The target is a glyoxalase-like domain-containing protein from Ktedonobacteria.

Target sequence: MAQLLQITFDSANPQKLALFWAEVLGYHLQPPPHGFVSWEEWHQKEGHAQNAYDFAAIIDPKGLDSRIFFQRVPEPKAAKNRVHLDVNVSRRISEQPEEVKQNFVASEAERLKELGAREINRYNENGDYWITLADPEGNEFCIQ

Starting binder sequence: RGLEDDEPVAEGEYRGRRYRLYRIEDADGRAVAALQVDMDGREYLAVMPIPPGMESEVTYLLIARSLISILEAEDAEAISATAERALAERR

This is the structural model for those sequences.
Amino acid sequence: MAQLLQITFDSANPQKLALFWAEVLGYHLQPPPHGFVSWEEWHQKEGHAQNAYDFAAIIDPKGLDSRIFFQRVPEPKAAKNRVHLDVNVSRRISEQPEEVKQNFVASEAERLKELGAREINRYNENGDYWITLADPEGNEFCIQ
Amino acid sequence: RGLEDDEPVAEGEYRGRRYRLYRIEDADGRAVAALQVDMDGREYLAVMPIPPGMESEVTYLLIARSLISILEAEDAEAISATAERALAERR
């Protein structure tokens, strides 16, 4: 049996980065348990001295994919990513002509840039097309 | 509750659902986002803290979208009831 994978981002601002990645993936913030209005309220009831803004998570609304976790770290980002995420944003139109898929990927890049991404480059060779972006904290990823 | 007397910090339509988002304060003076959204002919409410230093038009938009997605995917009645209780207790 294959193991499950969960991605965790080290982040200067977990809440902000989580909101951005929710838009990239079509996820939403993980809400606190039923009956609580915030993670702070829940931690207080559980007797944990945890800063509510040190962590965030996003989940797949369909419940199919693993949660993505964001944790605050004091160190600023100083180097390139050693792990690079590729997000298939055109999956739902995979049967459409290549030009339609490429135009959709390009339009998604523009939308994400309005939400805090920065475009790094585009690759269009040998039937492959993707756009490399940086998230609001400078983590590089590709959409395709 | 008094939300109708406030100016929303964001409003619009997302996935065919009309919404308003309000910025309010909890008892400790911390910023809280309060979402009011129409879903399937009913009004739902949701709240969440606004992260410190993150009050911007983009942040409000993203909070609203995430709260709407939560209401769509989770127990909207329970979430709304919890939000109504919290709003009734605000100062």
């Amino acid at each position: 049996m294959a193991q499950l994978l969960q991605i965790t981002f080290d982040s200067a601002n977990p809440q902000k980065l989580a909101l951005f990645w929710a838009e990239v993936l079509g996820y939403h913030l993980q809400p606190p348990p039923h009956g609580f209005v915030s993670w702070e309220e829940w931690h207080q009831k559980e007797g944990h001295a945890q800063n509510a803004y040190d962590f965030a998570a996003i989940i797949d609304p369909k419940g199919l994919d693993s949660r993505i976790f964001f944790q605050r770290v004091p160190e600023p980002k100083a180097a390139k990513n050693r792990v690079h995420l590729d997000v298939n944003v055109s999956r739902r139109i995979s049967e459409q002509p290549e030009e339609v898929k490429q135009n959709f990927v390009a339009s998604e890049a523009e939308r994400l840039k309005e939400l805090g991404a920065r475009e790094i480059n585009r690759y269009n060779e040998n039937g492959d097309y993707w756009i490399t972006l940086a998230d609001p904290e400078g983590n590089e990823f590709c959409i395709q | 509750r008094g939300l109708e007397d406030d100016e929303p910090v964001a409003e619009g339509e997302y996935r065919g659902r009309r919404y308003r988002l309000y910025r309010i304060e909890d008892a400790d003076g911390r910023a809280v986002a309060a979402l009011q959204v129409d879903m399937d002919g009913r009004e739902y409410l949701a709240v969440m803290p606004i992260p410190p230093g993150m009050e911007s038009e983009v942040t409000y938009l993203l909070i609203a979208r995430s709260l709407i997605s939560i209401l769509e995917a989770e127990d909207a009645e329970a979430i709304s009831a919890t939000a109504e209780r919290a709003l009734a207790e605000r100062r």

All structures and binding outcomes here were computed, and none was checked by experiment.

The first mutant, Pro52→Asp + Ile70→Val, was predicted to bind about as tightly as the starting binder, which remained the reference. In a binder loop, Asp52 gave up proline's packing against target Tyr53 and only grazed Asn13. In the binder's first helix, the shorter Val70 kept target His28 and Pro31 but no longer reached Leu29, so these lost contacts seemed dispensable.

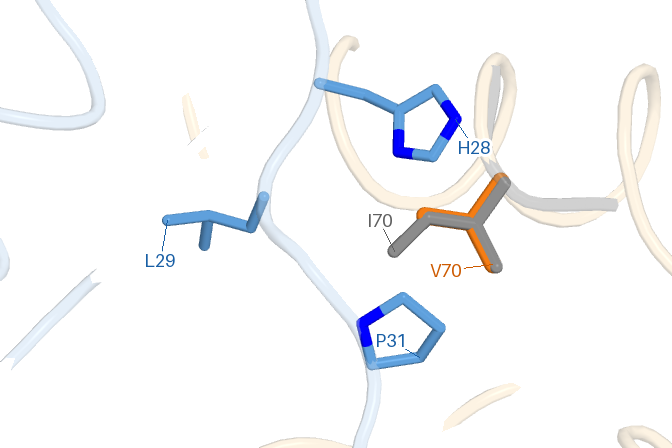
Ile70→Val beside target His28, Leu29 and Pro31, with the old side chain gray, the new one orange and target residues blue. In every panel, a dashed line is a polar contact in that particular model; the text counts only contacts that most of the models share.

Met54→Trp + Ala78→Asn weakened predicted binding. The bulky tryptophan traded target Asn13 for Leu19, while its loop neighbours Pro51 and Pro52 lost their packing on target Gln15 and Tyr53. Asn78, in the second helix, settled against target His34, but that may not have offset a disturbed loop.

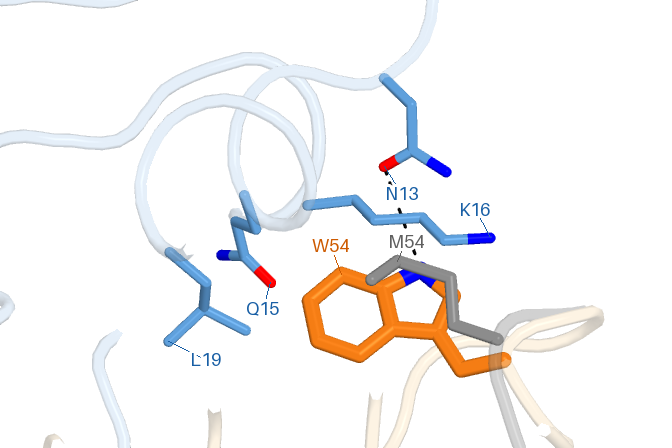
Met54→Trp with target Asn13, Gln15, Lys16 and Leu19.

With Arg30→Ser + Ala78→Asp, predicted binding was essentially unchanged, and the reference stayed. Serine could not maintain the salt bridge from the binder's third strand to target Glu40, while Asp78 packed on target His34, which alanine had only brushed. Either the bridge mattered little or the changes cancelled.

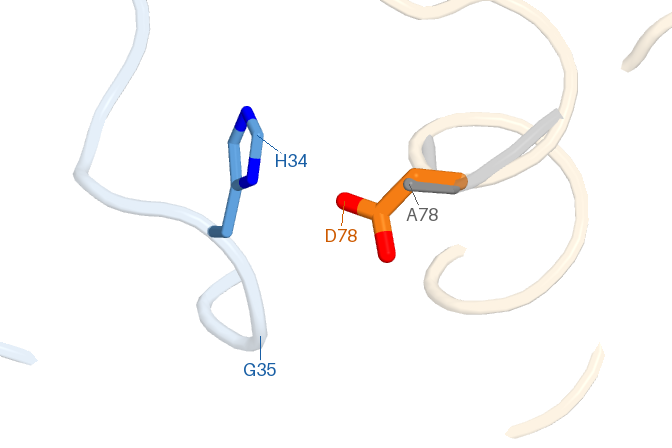
Ala78→Asp with target His34 and Gly35.

Pro52→Ile + Leu62→Lys was predicted to bind far more weakly, and no reliable bound arrangement emerged. Leu62, in the first helix, had rested against target Leu19, Glu23 and Leu115. Placing a charge between those leucines was plausibly costly, although the loop substitution could have contributed.

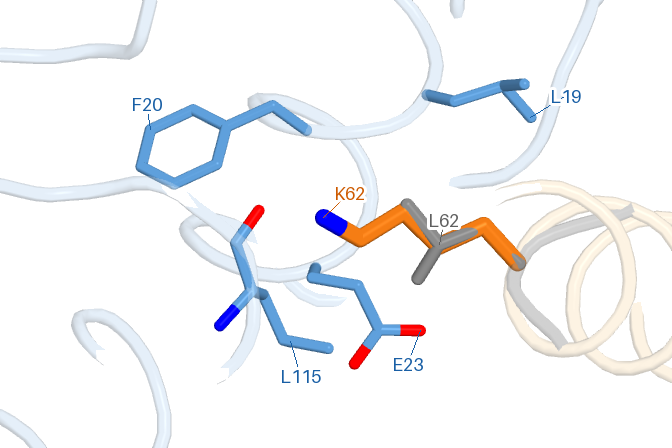
Leu62→Lys, laid onto the reference pose, with target Leu19, Phe20, Glu23 and Leu115.

Predicted binding also fell steeply for Pro51→Val + Leu62→Tyr, whose placement on the target was uncertain. Pro51 had packed against target Gln15. Tyrosine's large, polar-tipped ring may not have fitted the space that held Leu62, but its effect could not be separated from valine's.

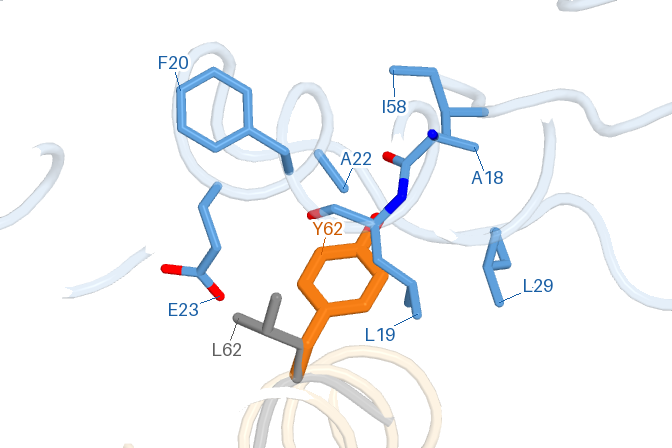
Leu62→Tyr, laid onto the reference pose, with target residues including Leu19, Phe20 and Glu23.

Leu62→Ile + Ser69→Glu was likewise predicted to bind much more weakly, without a dependable pose. Isoleucine is as hydrophobic as leucine but branches nearer the backbone, so shape may have mattered. Glu69, replacing a serine that lay against target His28, may also have been repelled by the target's Glu23.

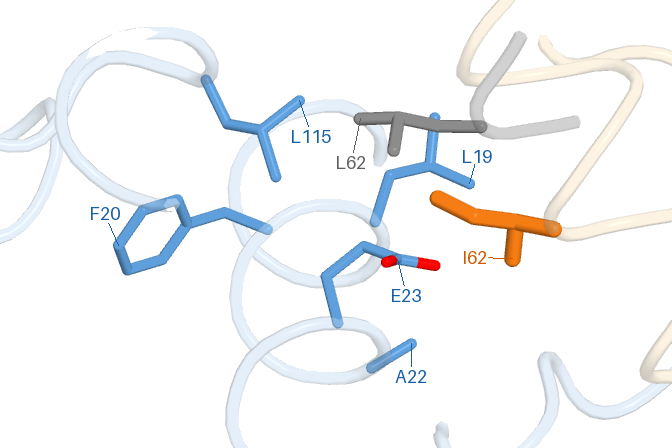
Leu62→Ile with target Leu19, Phe20, Ala22, Glu23 and Leu115.

The Ile50→Trp + Ile70→Leu mutant was predicted to bind more weakly. Trp50 turned a glancing contact with target Tyr53 into a backbone hydrogen bond, but binder Met54 slid from target Asn13 and Gln15 to Leu19. Leu70 lost target Leu29, as valine had without evident harm, making the rearranged loop the likelier cause.

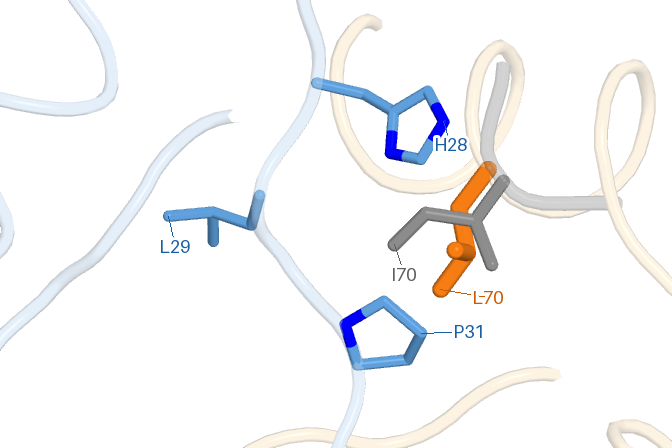
Ile70→Leu with target His28, Leu29 and Pro31.

Ser66→Asn + Glu74→Tyr made no appreciable difference to predicted binding and was not kept. In the first helix, Asn66 preserved serine's hydrogen bond to the backbone of target Leu29 and also reached Leu19. Tyr74, in the following loop, packed on target His28 as well as Pro31. These gains may have been offset as binder Ile70 lost target Leu29 and Pro31, and binder Ala73 lost target Pro61.

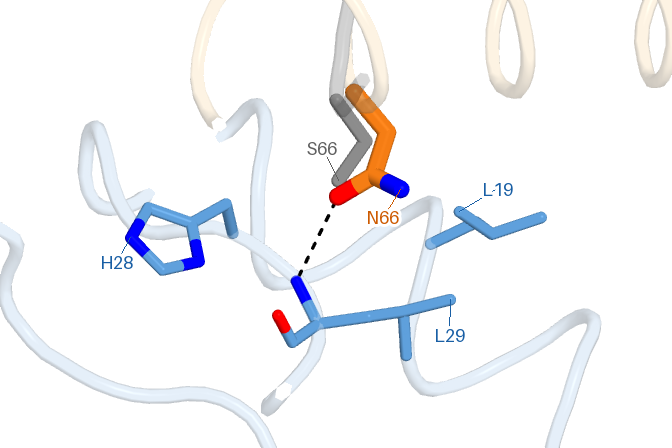
Ser66→Asn with target Leu19, His28 and Leu29.

Ser69→Arg + Ala78→Gly was predicted to bind more tightly and became the reference. Arginine kept serine's packing on target His28 and stretched to Gly26, hydrogen bonding to its backbone. Gly78, like alanine, scarcely met target His34. The long hydrogen-bond donor at 69 was thus the likelier source of the gain, though it was not tested alone.

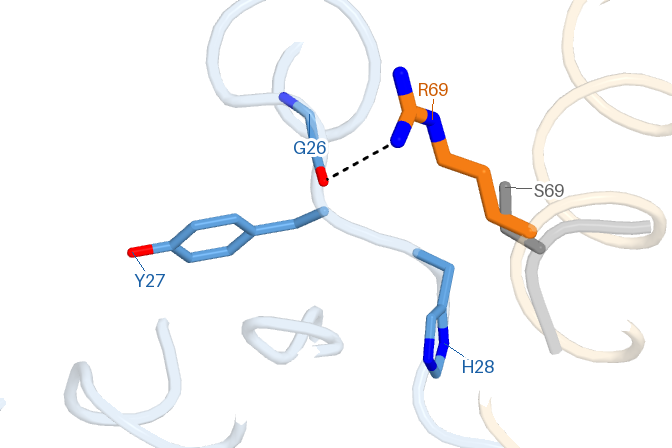
Ser69→Arg with target Gly26, Tyr27 and His28.

Against this new reference, Arg69→Trp + Glu74→Gln was predicted to bind far more weakly. Tryptophan packed on target His28 and Pro61 but forfeited the hydrogen bond to Gly26, while position 74 touched the target only lightly before and after. Aromatic bulk appeared to be a poor replacement for arginine's flexible, charged reach.

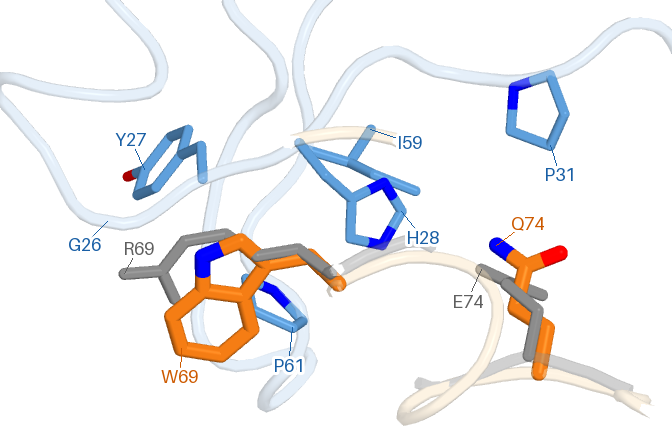
Arg69→Trp + Glu74→Gln with target Gly26, Tyr27, His28, Pro31, Ile59 and Pro61.

Weaker binding was also predicted for Arg30→Tyr + Ala86→Phe. Tyr30 dropped the salt bridge to target Glu40, a loss tolerated earlier. Phe86 packed on target Val37 just as alanine had, but its second-helix neighbours suffered: Thr82 lost Val37, and Arg85 lost its salt bridge to target Glu41. The larger ring may have crowded that helix.

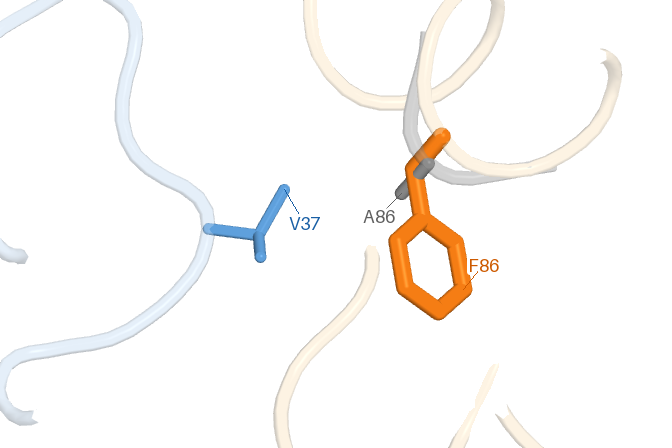
Ala86→Phe with target Val37.

Ile70→Thr + Glu74→Val left predicted binding about level, so the reference held. Thr70 exchanged packing on target Leu29 for a hydrogen bond to His28, and Val74 stayed peripheral. Binder Arg69 moved from target Gly26 to the Tyr27 backbone and formed a salt bridge with Glu23, suggesting that it had several workable partners.

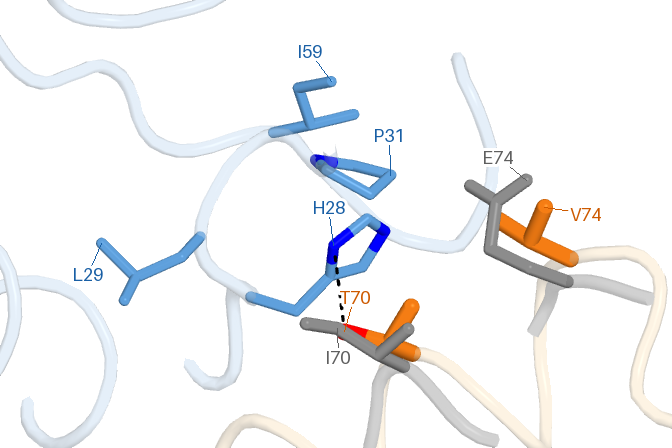
Ile70→Thr + Glu74→Val with target His28, Leu29, Pro31 and Ile59.

For Pro49→Leu + Arg85→Ile, the prediction was much weaker binding. Leu49, in the fourth strand, only skimmed target Ser38, where proline had packed. Ile85 could replace neither arginine's hydrogen bond to the target Gly35 backbone nor its bridge to Glu41. The binder shifted, with Val47 and Thr82 losing packing along the target's Gly35–Val37 loop, as though an anchor had been released.

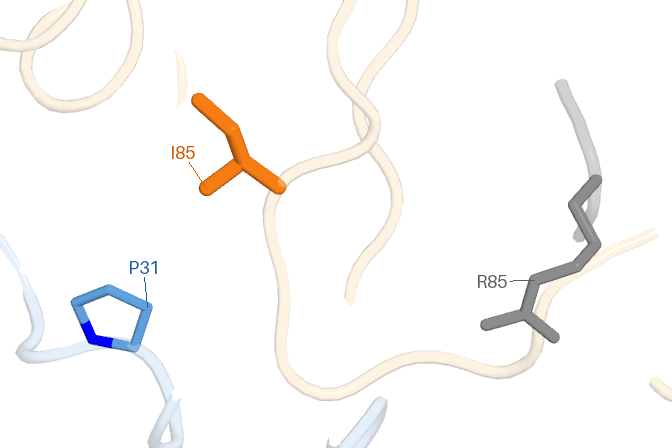
Arg85→Ile, with the old binder laid onto the new pose and target Pro31 drawn.

Leu62→Ala + Arg65→Gln sharply reduced predicted binding. Alanine touched target Leu19 but fell short of Glu23 and Leu115. Neutral Gln65 escaped the like charge of target Arg111 but surrendered its salt bridge to Glu23. Binder Arg69 picked up a bridge to that glutamate, evidently without making up for the combined losses.

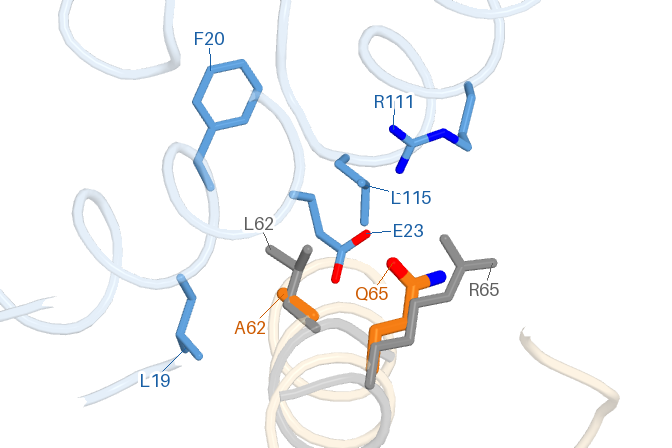
Leu62→Ala + Arg65→Gln with target Leu19, Phe20, Glu23, Arg111 and Leu115.

Pro51→Leu + Ser66→Asn was predicted to bind more tightly and took over as the reference. Leu51 kept proline's packing on target Gln15 and Tyr53, while binder Pro52 and Gly53 gained backbone hydrogen bonds to target Asn13 and Lys16, perhaps because the loop was freer. Asn66 retained the bond to the target Leu29 backbone and added packing on Leu19 and Leu29. Since Asn66 had brought no net gain alongside Tyr74, its benefit, if any, probably depended on context.

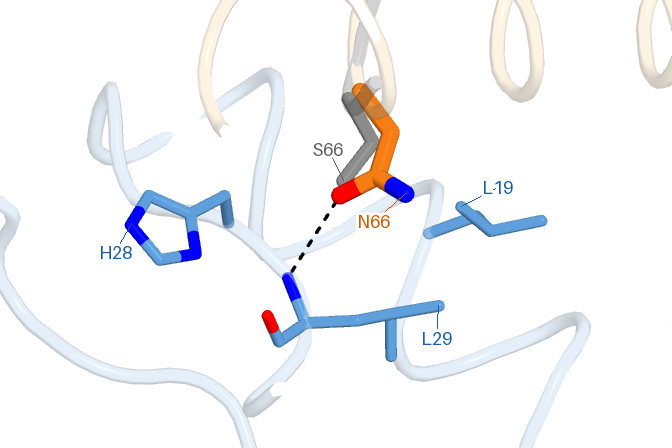
Ser66→Asn with target Leu19, His28 and Leu29.

Arg69→Ile + Arg85→Lys was predicted to bind more weakly. Isoleucine still packed on target His28 but lost the Glu23 salt bridge and Tyr27 backbone hydrogen bond that Arg69 made in this reference. Lys85 held neither target Gly35 nor Glu41, hinting that positive charge alone could not replace arginine's broad hydrogen-bonding tip.

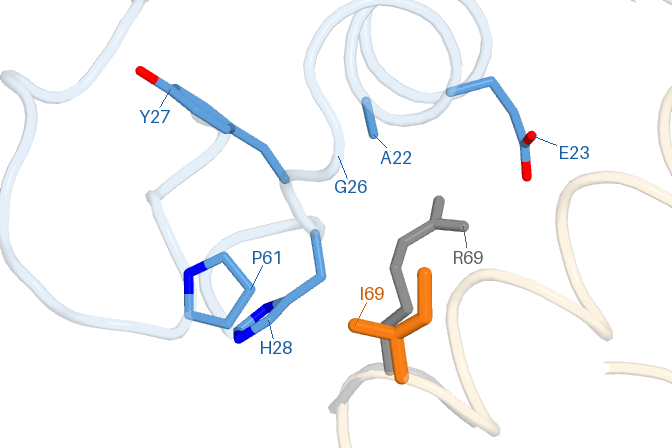
Arg69→Ile with target Ala22, Glu23, Gly26, Tyr27, His28 and Pro61.

The best design carried Pro51→Leu + Ser66→Asn + Ser69→Arg + Ala78→Gly. It was predicted to bind far more tightly than the starting binder, through a confidently modelled interface.

Final binder sequence: RGLEDDEPVAEGEYRGRRYRLYRIEDADGRAVAALQVDMDGREYLAVMPILPGMESEVTYLLIARNLIRILEAEDAEGISATAERALAERR

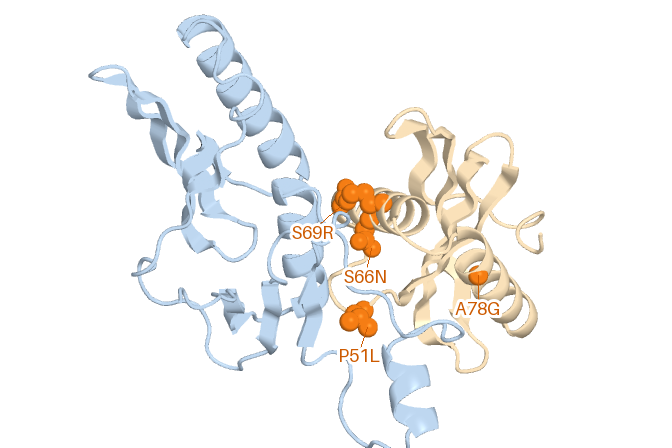
The final complex, with the target pale blue, the binder pale orange and side chains that differ from the start as orange spheres.

Although every substitution was tried with a partner, the predictions favored a consistent pattern. The binder's first helix did best with leucine at 62 against target Leu19 and Leu115, and arginines at 65 and 69 facing target Glu23, with Arg69 also reaching the Gly26–Tyr27 backbone. Position 66 suited a small polar side chain bonded to the target Leu29 backbone, and the preceding loop did well with leucine at 51. In the second helix, the predictions favored arginine at 85 for target Gly35 and Glu41, and a small residue at 86 against Val37, with binder Pro49 retained on target Ser38. Binder positions 70, 74 and 78 appeared more forgiving. The changes to avoid, on this evidence, were replacing Leu62, Arg69 or Arg85, and putting large aromatic rings at 50, 54 or 86.